The target was the growth inhibitor PemK from Mycobacteriaceae.

Target sequence: MTTARRGQVYSVDAGGERGRHYYVIVSNDVRNRLLDSVLGAMVTSTDKSRVPSAVELSPDDPVTGYVVADVIDPLWEEEVAGRPRGVLSAPTMEKLDAALKIAFDLT

Starting minibinder sequence: SEAPEAKVAFGAEIAQEAIDAGDGNDPDVQKLVALLDLLQNAPLTEKEAQRLFLEAEEAILRIEDKQEARSQ

Co-folded model of the target and the binder:
């Protein structure tokens, strides 16, 4: 079970050679409550302005950069047990919802 | 609309926790402190501020990695 909620931002080293990044929780809150992991979309400082499935974070968001809907990692309960860095603004989360549909070819 | 002030406050908390843990001479901690000073005190355009926030956030991530490695 996790306490994480969709739209929250966490600092996580999700493993591999990627290193520590901010992640935006994108999994639904029923899943987040019932399972031992959540799904996070990675935030990068690399300019992704030409990528349709990436969203530039606004000054109203808790972190800076681009959230990339194509880069989804599982984040385990212990990695999201602490306090979130913050929550994406509603306008940014709406754009991320659209970017997720693009990334997964949904309508 | 208080997100820029909240970002500076969060960075300051991270820097202070690292200093309290004995890491005041760590280059990333020193860089974070310097970047926060600019963000609070310098006349910056929005674009300049965004660039400095990116640099500060990268320093924070490296500080958190170093602290996690020590706790293992």
């Amino acid at each position: 079970m996790t306490t994480a909620r969709r739209g929250q931002v966490y600092s996580v080293d999700a493993g591999g050679e990627r290193g520590r990044h901010y992640y935006v929780i994108v999994s639904n809150d029923v899943r987040n409550r019932l399972l031992d992991s959540v799904l996070g979309a990675m935030v990068t400082s690399t300019d992704k302005s030409r990528v349709p499935s990436a969203v530039e974070l606004s000054p109203d968001d808790p972190v800076t950069g681009y959230v990339v809907a194509d880069v989804i990692d599982p984040l385990w309960e212990e990695e999201v047990a602490g306090r979130p860095r913050g929550v994406l603004s509603a306008p940014t989360m709406e754009k991320l919802d659209a970017a997720l549909k693009i990334a997964f070819d949904l309508t | 609309s208080e997100a820029p002030e909240a970002k500076v406050a969060f960075g300051a908390e991270i820097a202070q926790e690292a200093i309290d843990a004995g890491d005041g001479n760590d280059p990333d901690v020193q860089k974070l402190v310097a970047l926060l000073d600019l963000l609070q005190n310098a006349p910056l355009t929005e674009k300049e501020a965004q660039r400095l926030f990116l640099e500060a956030e990268e320093a924070i991530l490296r500080i958190e990695d170093k602290q996690e490695a020590r706790s293992q």

All structures and binding effects described here came from a prediction model, and none was measured in a lab.

The first step was L61K, in helix 3 of the binder, where the leucine lay against target R20, H21 and Y22. The calculation disfavored it, so the starting design remained the template. The variant could not be placed reliably on the target. A likely reason is that lysine brought a positive charge next to target R20, at a spot suited to a nonpolar side chain.

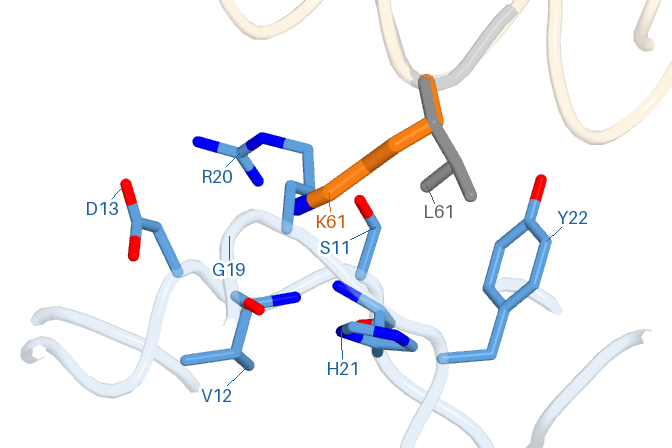
L61K overlaid on the earlier pose near target R20, H21 and Y22, with the old side chain gray, the new one orange and target residues blue. The close-ups each come from a single predicted structure, whose polar contacts are dashed; the discussion ignores those that don't recur across predictions.

Next came E58D, which shortened a helix 3 glutamate that hydrogen bonded to target S45. The variant ranked about level with the template and was not kept. The aspartate only grazed S45, and binder E64 stopped resting against target R20, but these losses apparently mattered little here.

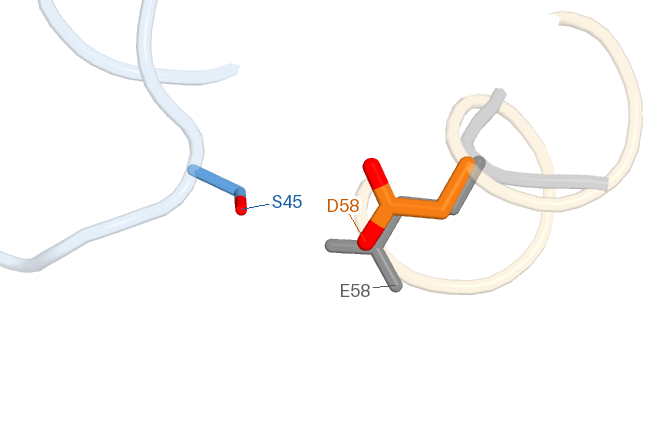
E58D beside target S45.

Step three combined K31Q, E46P and L54S. Binder K31, in helix 2, had no stable contact with the target. In helix 3, E46 brushed target P59 and L54 sat against target S45 and T64. The predicted effect was roughly neutral, and the template stood. Neither Q31 nor P46 held a contact, and S54 only just reached S45 and T64, which suggests that the leucine's bulk was dispensable.

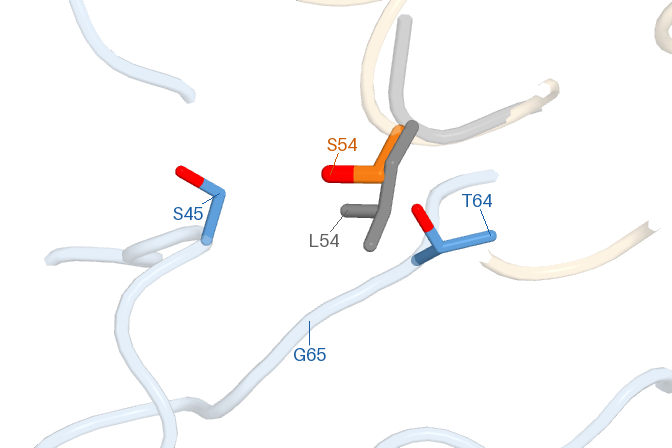
L54S with target S45, T64 and G65.

L61I then put an isomer in place of the binder leucine that met target R20, H21 and Y22. It ranked lower and was dropped. No dependable binding pose emerged. Isoleucine is just as hydrophobic but branches nearer the backbone and is less suited to a helix, so shape probably mattered here as well as polarity.

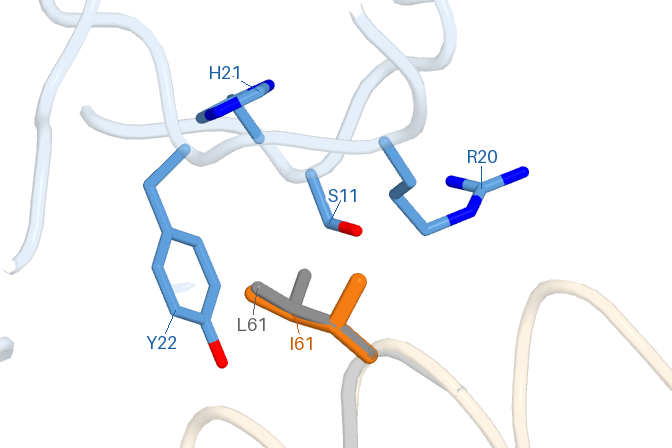
L61I overlaid on the earlier pose, with target S11, R20, H21 and Y22.

The fifth step made G11Y, F53R and L54Q together. Binder G11, in helix 1, had no lasting contact, F53 in helix 3 skimmed target T64, and L54 lay on target S45 and T64. The calculation favored this set, and it became the template.

Q54 rested on target S45 and hydrogen bonded to its backbone, while Y11 and R53 only grazed target R85 and T64, respectively. The binder's N-terminus also changed partners: S1 made a backbone hydrogen bond with target V87 and touched S89, E2 made one with target D60, and A3 left D60. An amide may suit the polar loop at S45, and replacing glycine may have steadied helix 1, but the gain cannot be assigned to any one substitution.

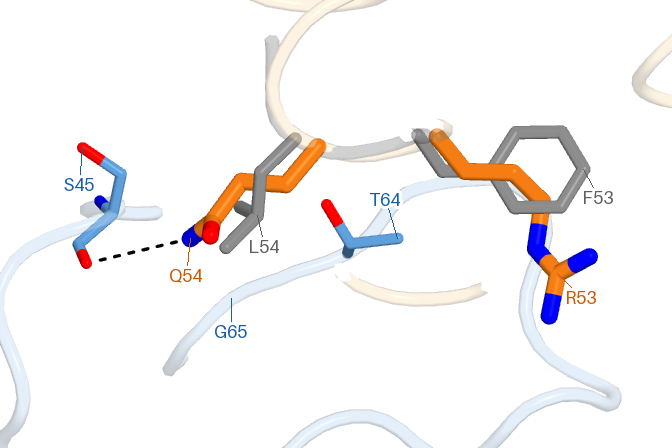
L54Q and F53R near target S45, T64 and G65.

K7Y changed a helix 1 lysine that hydrogen bonded to the backbone of target P59 and D61 and leaned on P62. The predicted effect was negative, and the lysine stayed. The model found no convincing pose. Lysine's small, charged tip on a flexible stalk is well suited to backbone carbonyls in an acidic loop, and a rigid tyrosine ring probably could not reproduce that fit.

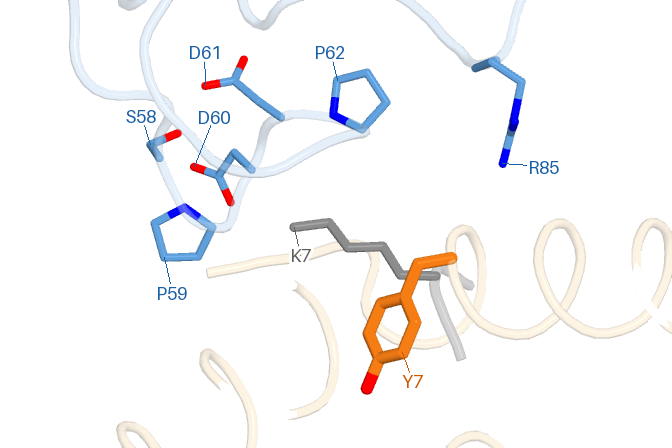
K7Y with target S58, P59, D60, D61, P62 and R85.

Step seven tried E58D on the current template, where the binder glutamate still hydrogen bonded to target S45. The variant ranked higher and was carried forward. This time the aspartate kept the hydrogen bond, although binder Q54 lost its own bond to the S45 backbone. The shorter acid may have held the serine with less flexibility. Since the same substitution had been neutral earlier, its value seemed to depend on the surrounding residues, perhaps those at binder positions 53 and 54.

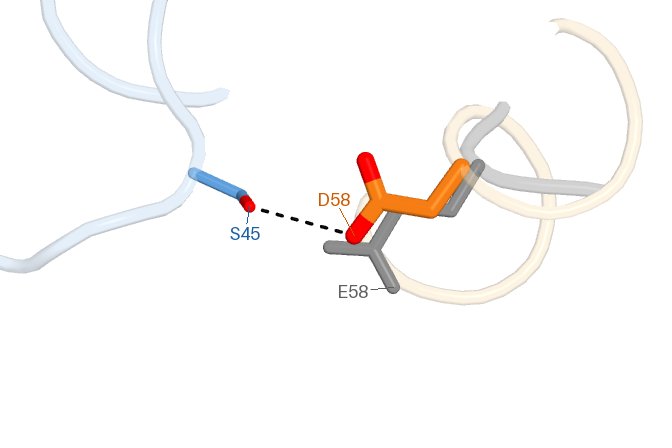
E58D next to target S45.

Y11D followed, replacing the binder tyrosine that lightly touched target R85. It was strongly disfavored by the calculation and was discarded. D11 formed a salt bridge with R85, binder E13 formed another with target R83, binder F10 settled against R83, and binder Q54 hydrogen bonded to target T64. Meanwhile, binder S1 and E2 let go of target V87, S89 and D60. These contacts do not readily explain so large a drop, but they show that new salt bridges were no guarantee of better predicted binding.

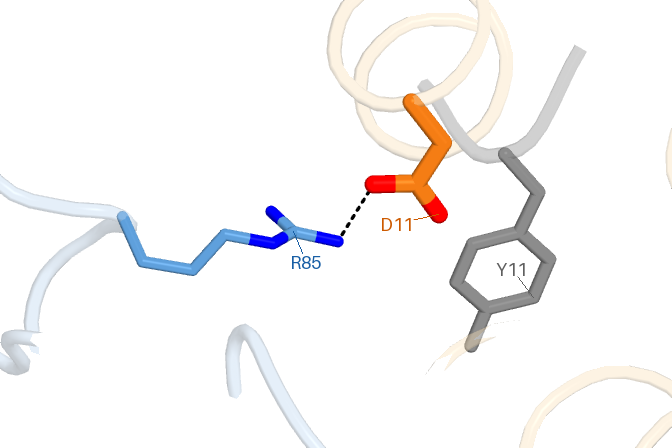
Y11D and target R85.

In step nine, E46K reversed the charge of a helix 3 glutamate that now rested on target P59. The result ranked lower, leaving the template unchanged. K46 made no consistent contact, and binder E2 and Q50 came away from target P62 and T64, respectively. A positive charge might have looked attractive near an acidic target loop, but this edge of the interface seems to have loosened instead.

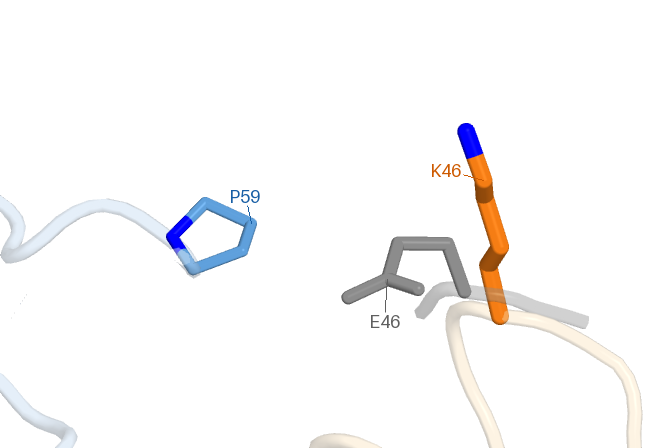
E46K near target P59.

D65S removed a charge from helix 3. The binder aspartate lay against target R20 and formed a salt bridge with it, while also sitting close to the negative charge of target D13. The predicted effect was positive, and S65 joined the template. The serine made only glancing contact with R20. Relief from the repulsion with D13 probably outweighed the lost salt bridge, particularly as binder E68 could also pair with R20.

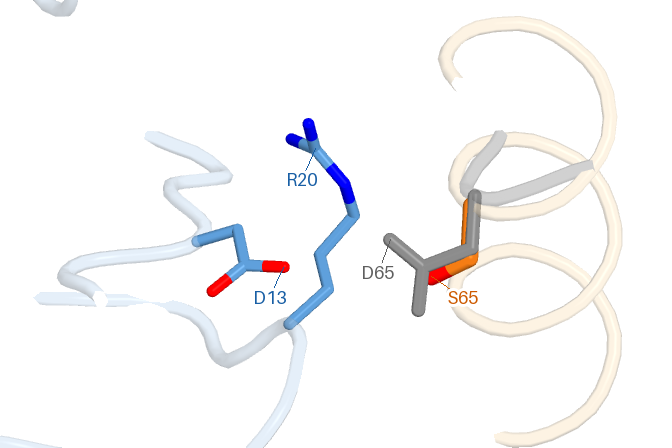
D65S with target D13 and R20.

The eleventh step introduced K7F, F10Y and E57F. Binder K7 engaged the target loop at P59, D61 and P62, and F10 lay on target R85. Binder E57, in helix 3, sat against target V63 and T64, hydrogen bonding to both the backbone and the side chain of T64. The combination ranked far lower and was set aside. Its pose was too uncertain to give contacts. Phenylalanine side chains cannot make the hydrogen bonds that K7 and E57 made, which is a plausible cause, though the individual effects were not separated.

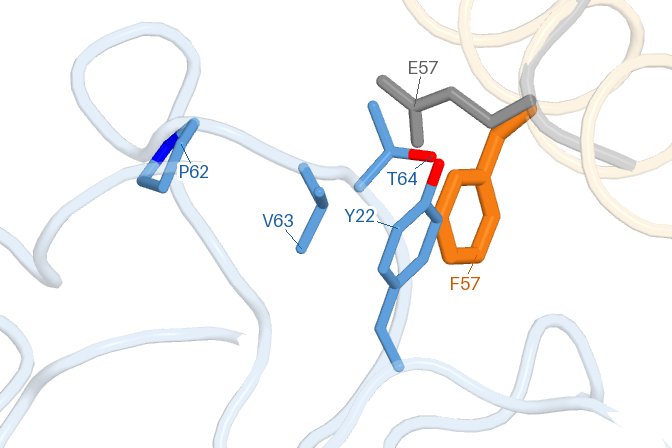
E57F overlaid on the earlier pose, with target Y22, P62, V63 and T64.

K7M, R53Y and E57V came next. Binder K7 and E57 held the hydrogen bonds just described, and R53 brushed target P59 and T64. Here the predicted effect was strongly negative, and none of the substitutions was kept. Again there was no trustworthy pose. Methionine and valine are much less bulky than phenylalanine, so the loss of polar groups looked like the common thread with the previous step, although Y53 may have contributed.

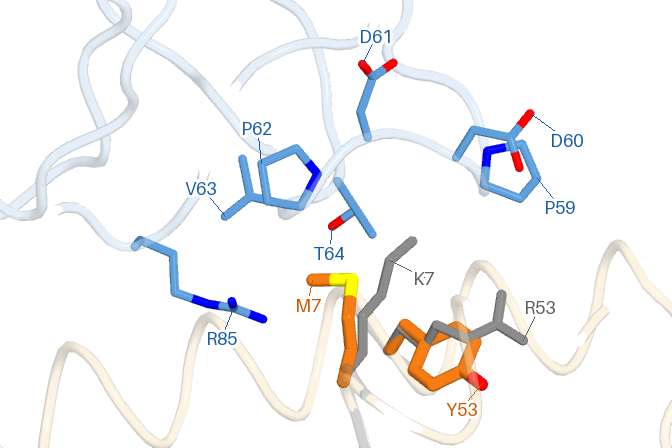
K7M and R53Y overlaid on the earlier pose, with target P59 through T64 and R85.

Step thirteen made F10L, Y11W and L61A. Binder F10 rested on target R85, Y11 grazed that same arginine, and L61 covered target R20, H21 and Y22. The calculation heavily disfavored the trio, so the template stayed as it was. The model could not settle on a bound arrangement. Alanine would leave much of the leucine's space empty, but the helix 1 substitutions could also have been responsible.

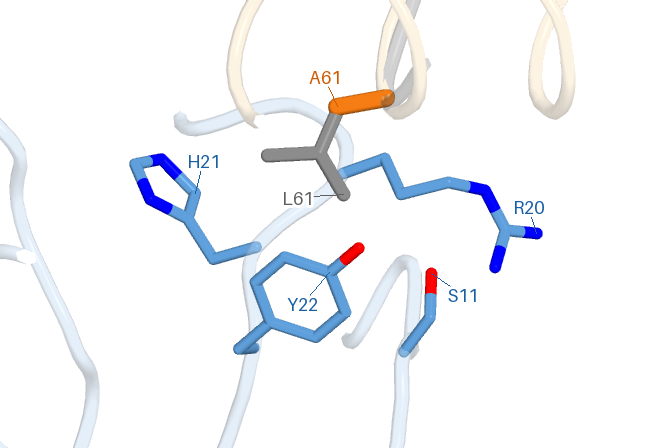
L61A overlaid on the earlier pose, with target S11, R20, H21 and Y22.

L61M was then tried alone, at the same binder position facing target R20, H21 and Y22. This variant ranked much lower and was not adopted. Methionine touched the same target residues as leucine, so contacts alone do not account for the result. Taken with the lysine and isoleucine variants, it suggests that the site preferred leucine's particular compact, branched shape.

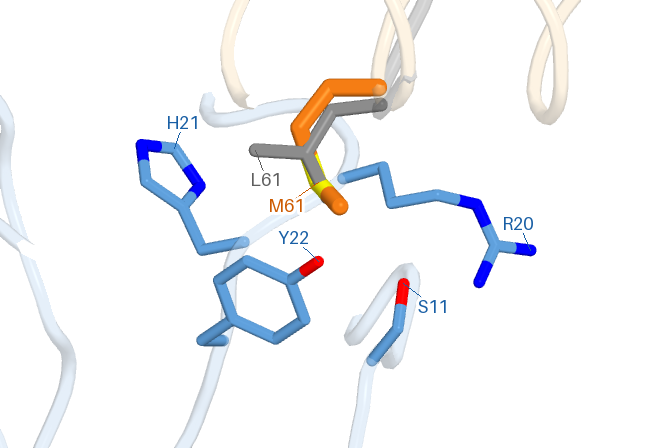
L61M with target S11, R20, H21 and Y22.

The fifteenth step combined S1R, Q54Y and L61F. Binder S1 had its backbone hydrogen bond to target V87 and touched S89, Q54 lay on target S45, and L61 occupied its usual patch at target R20, H21 and Y22. The predicted effect was large and negative, and the set was dropped. No reliable complex was obtained. The aromatic rings may have crowded the helix 3 face, and position 61 had already proved sensitive, but no single substitution could be blamed.

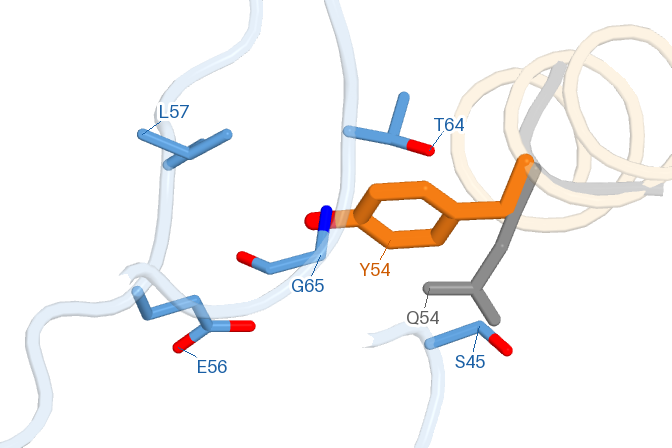
Q54Y overlaid on the earlier pose, with target S45, E56, L57, T64 and G65.

K7R kept the positive charge of the binder residue that bonded to the backbone of target P59 and D61 and touched P62. The calculation disfavored it, and lysine was retained. Arginine preserved those contacts, reached target V63 and hydrogen bonded to T64. Binder S1 and E2 gave up their contacts with target V87, S89 and D60, while S1 and A3 made new ones with D60. The cause is not evident from these changes, though the broad guanidinium group may have fitted the loop less comfortably than lysine's small tip.

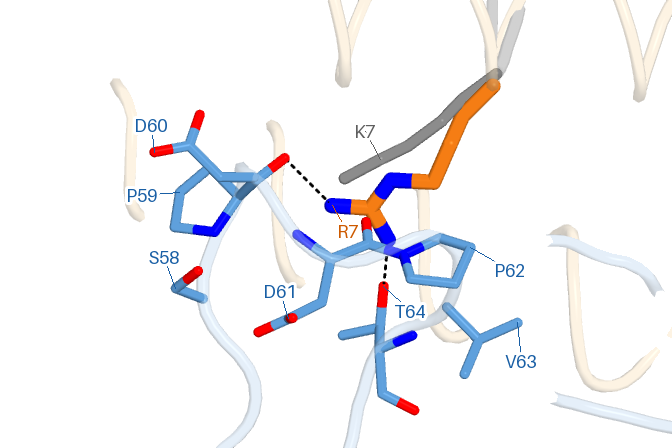
K7R with the target loop from S58 to T64.

Step seventeen was P4V, near the start of helix 1, where the binder proline had no persistent target contact. It ranked higher and became the template. V4 settled against target P59, and binder A3 returned to target D60. The nonpolar contact between valine and the proline ring may explain the gain, possibly helped by a freer backbone. Binder S1 and E2 lost their contacts with target V87, S89 and D60 here too, so those were apparently not essential.

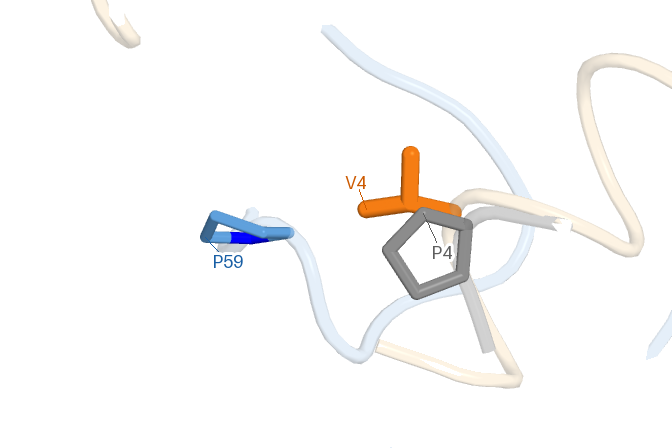
P4V beside target P59.

That variant was the best overall and ranked far higher than the starting design, with a confidently predicted interface. It carried P4V, G11Y, F53R, L54Q, E58D and D65S.

Final sequence: SEAVEAKVAFYAEIAQEAIDAGDGNDPDVQKLVALLDLLQNAPLTEKEAQRLRQEAEDAILRIESKQEARSQ

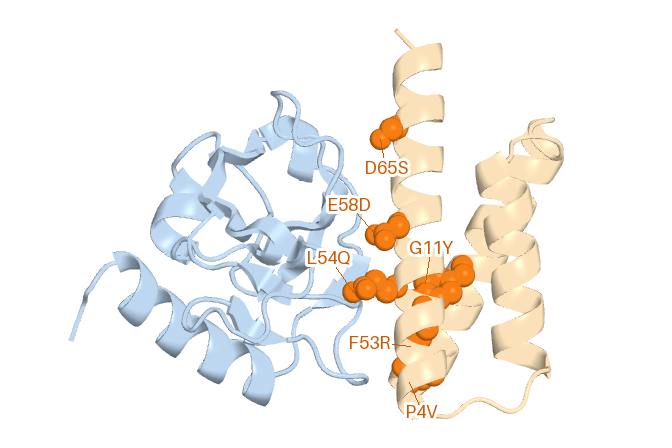
The final complex, with the target pale blue, the binder pale orange and side chains that differ from the start shown as orange spheres.

For this target, the predictions favored leucine at binder position 61, against target R20, H21 and Y22, and lysine at binder position 7, bonded to the backbone of target P59 and D61. Even conservative substitutions ranked lower at both. Binder E57, hydrogen bonded to target T64, also looked worth keeping, although it was only changed alongside other residues.

Around that core, the calculation favored valine at binder position 4 against target P59, a small neutral residue at 65 near target D13, and aspartate at 58 for target S45 once Y11, R53 and Q54 were in place. Binder F10 on target R85, E64 on target S11 and E68 on target R20 also contributed contacts, but their individual importance was untested. By the same predictions, the things to avoid were aspartate at binder positions 11 and 65, lysine at 46, and nonpolar replacements for the hydrogen bonding pair at 7 and 57.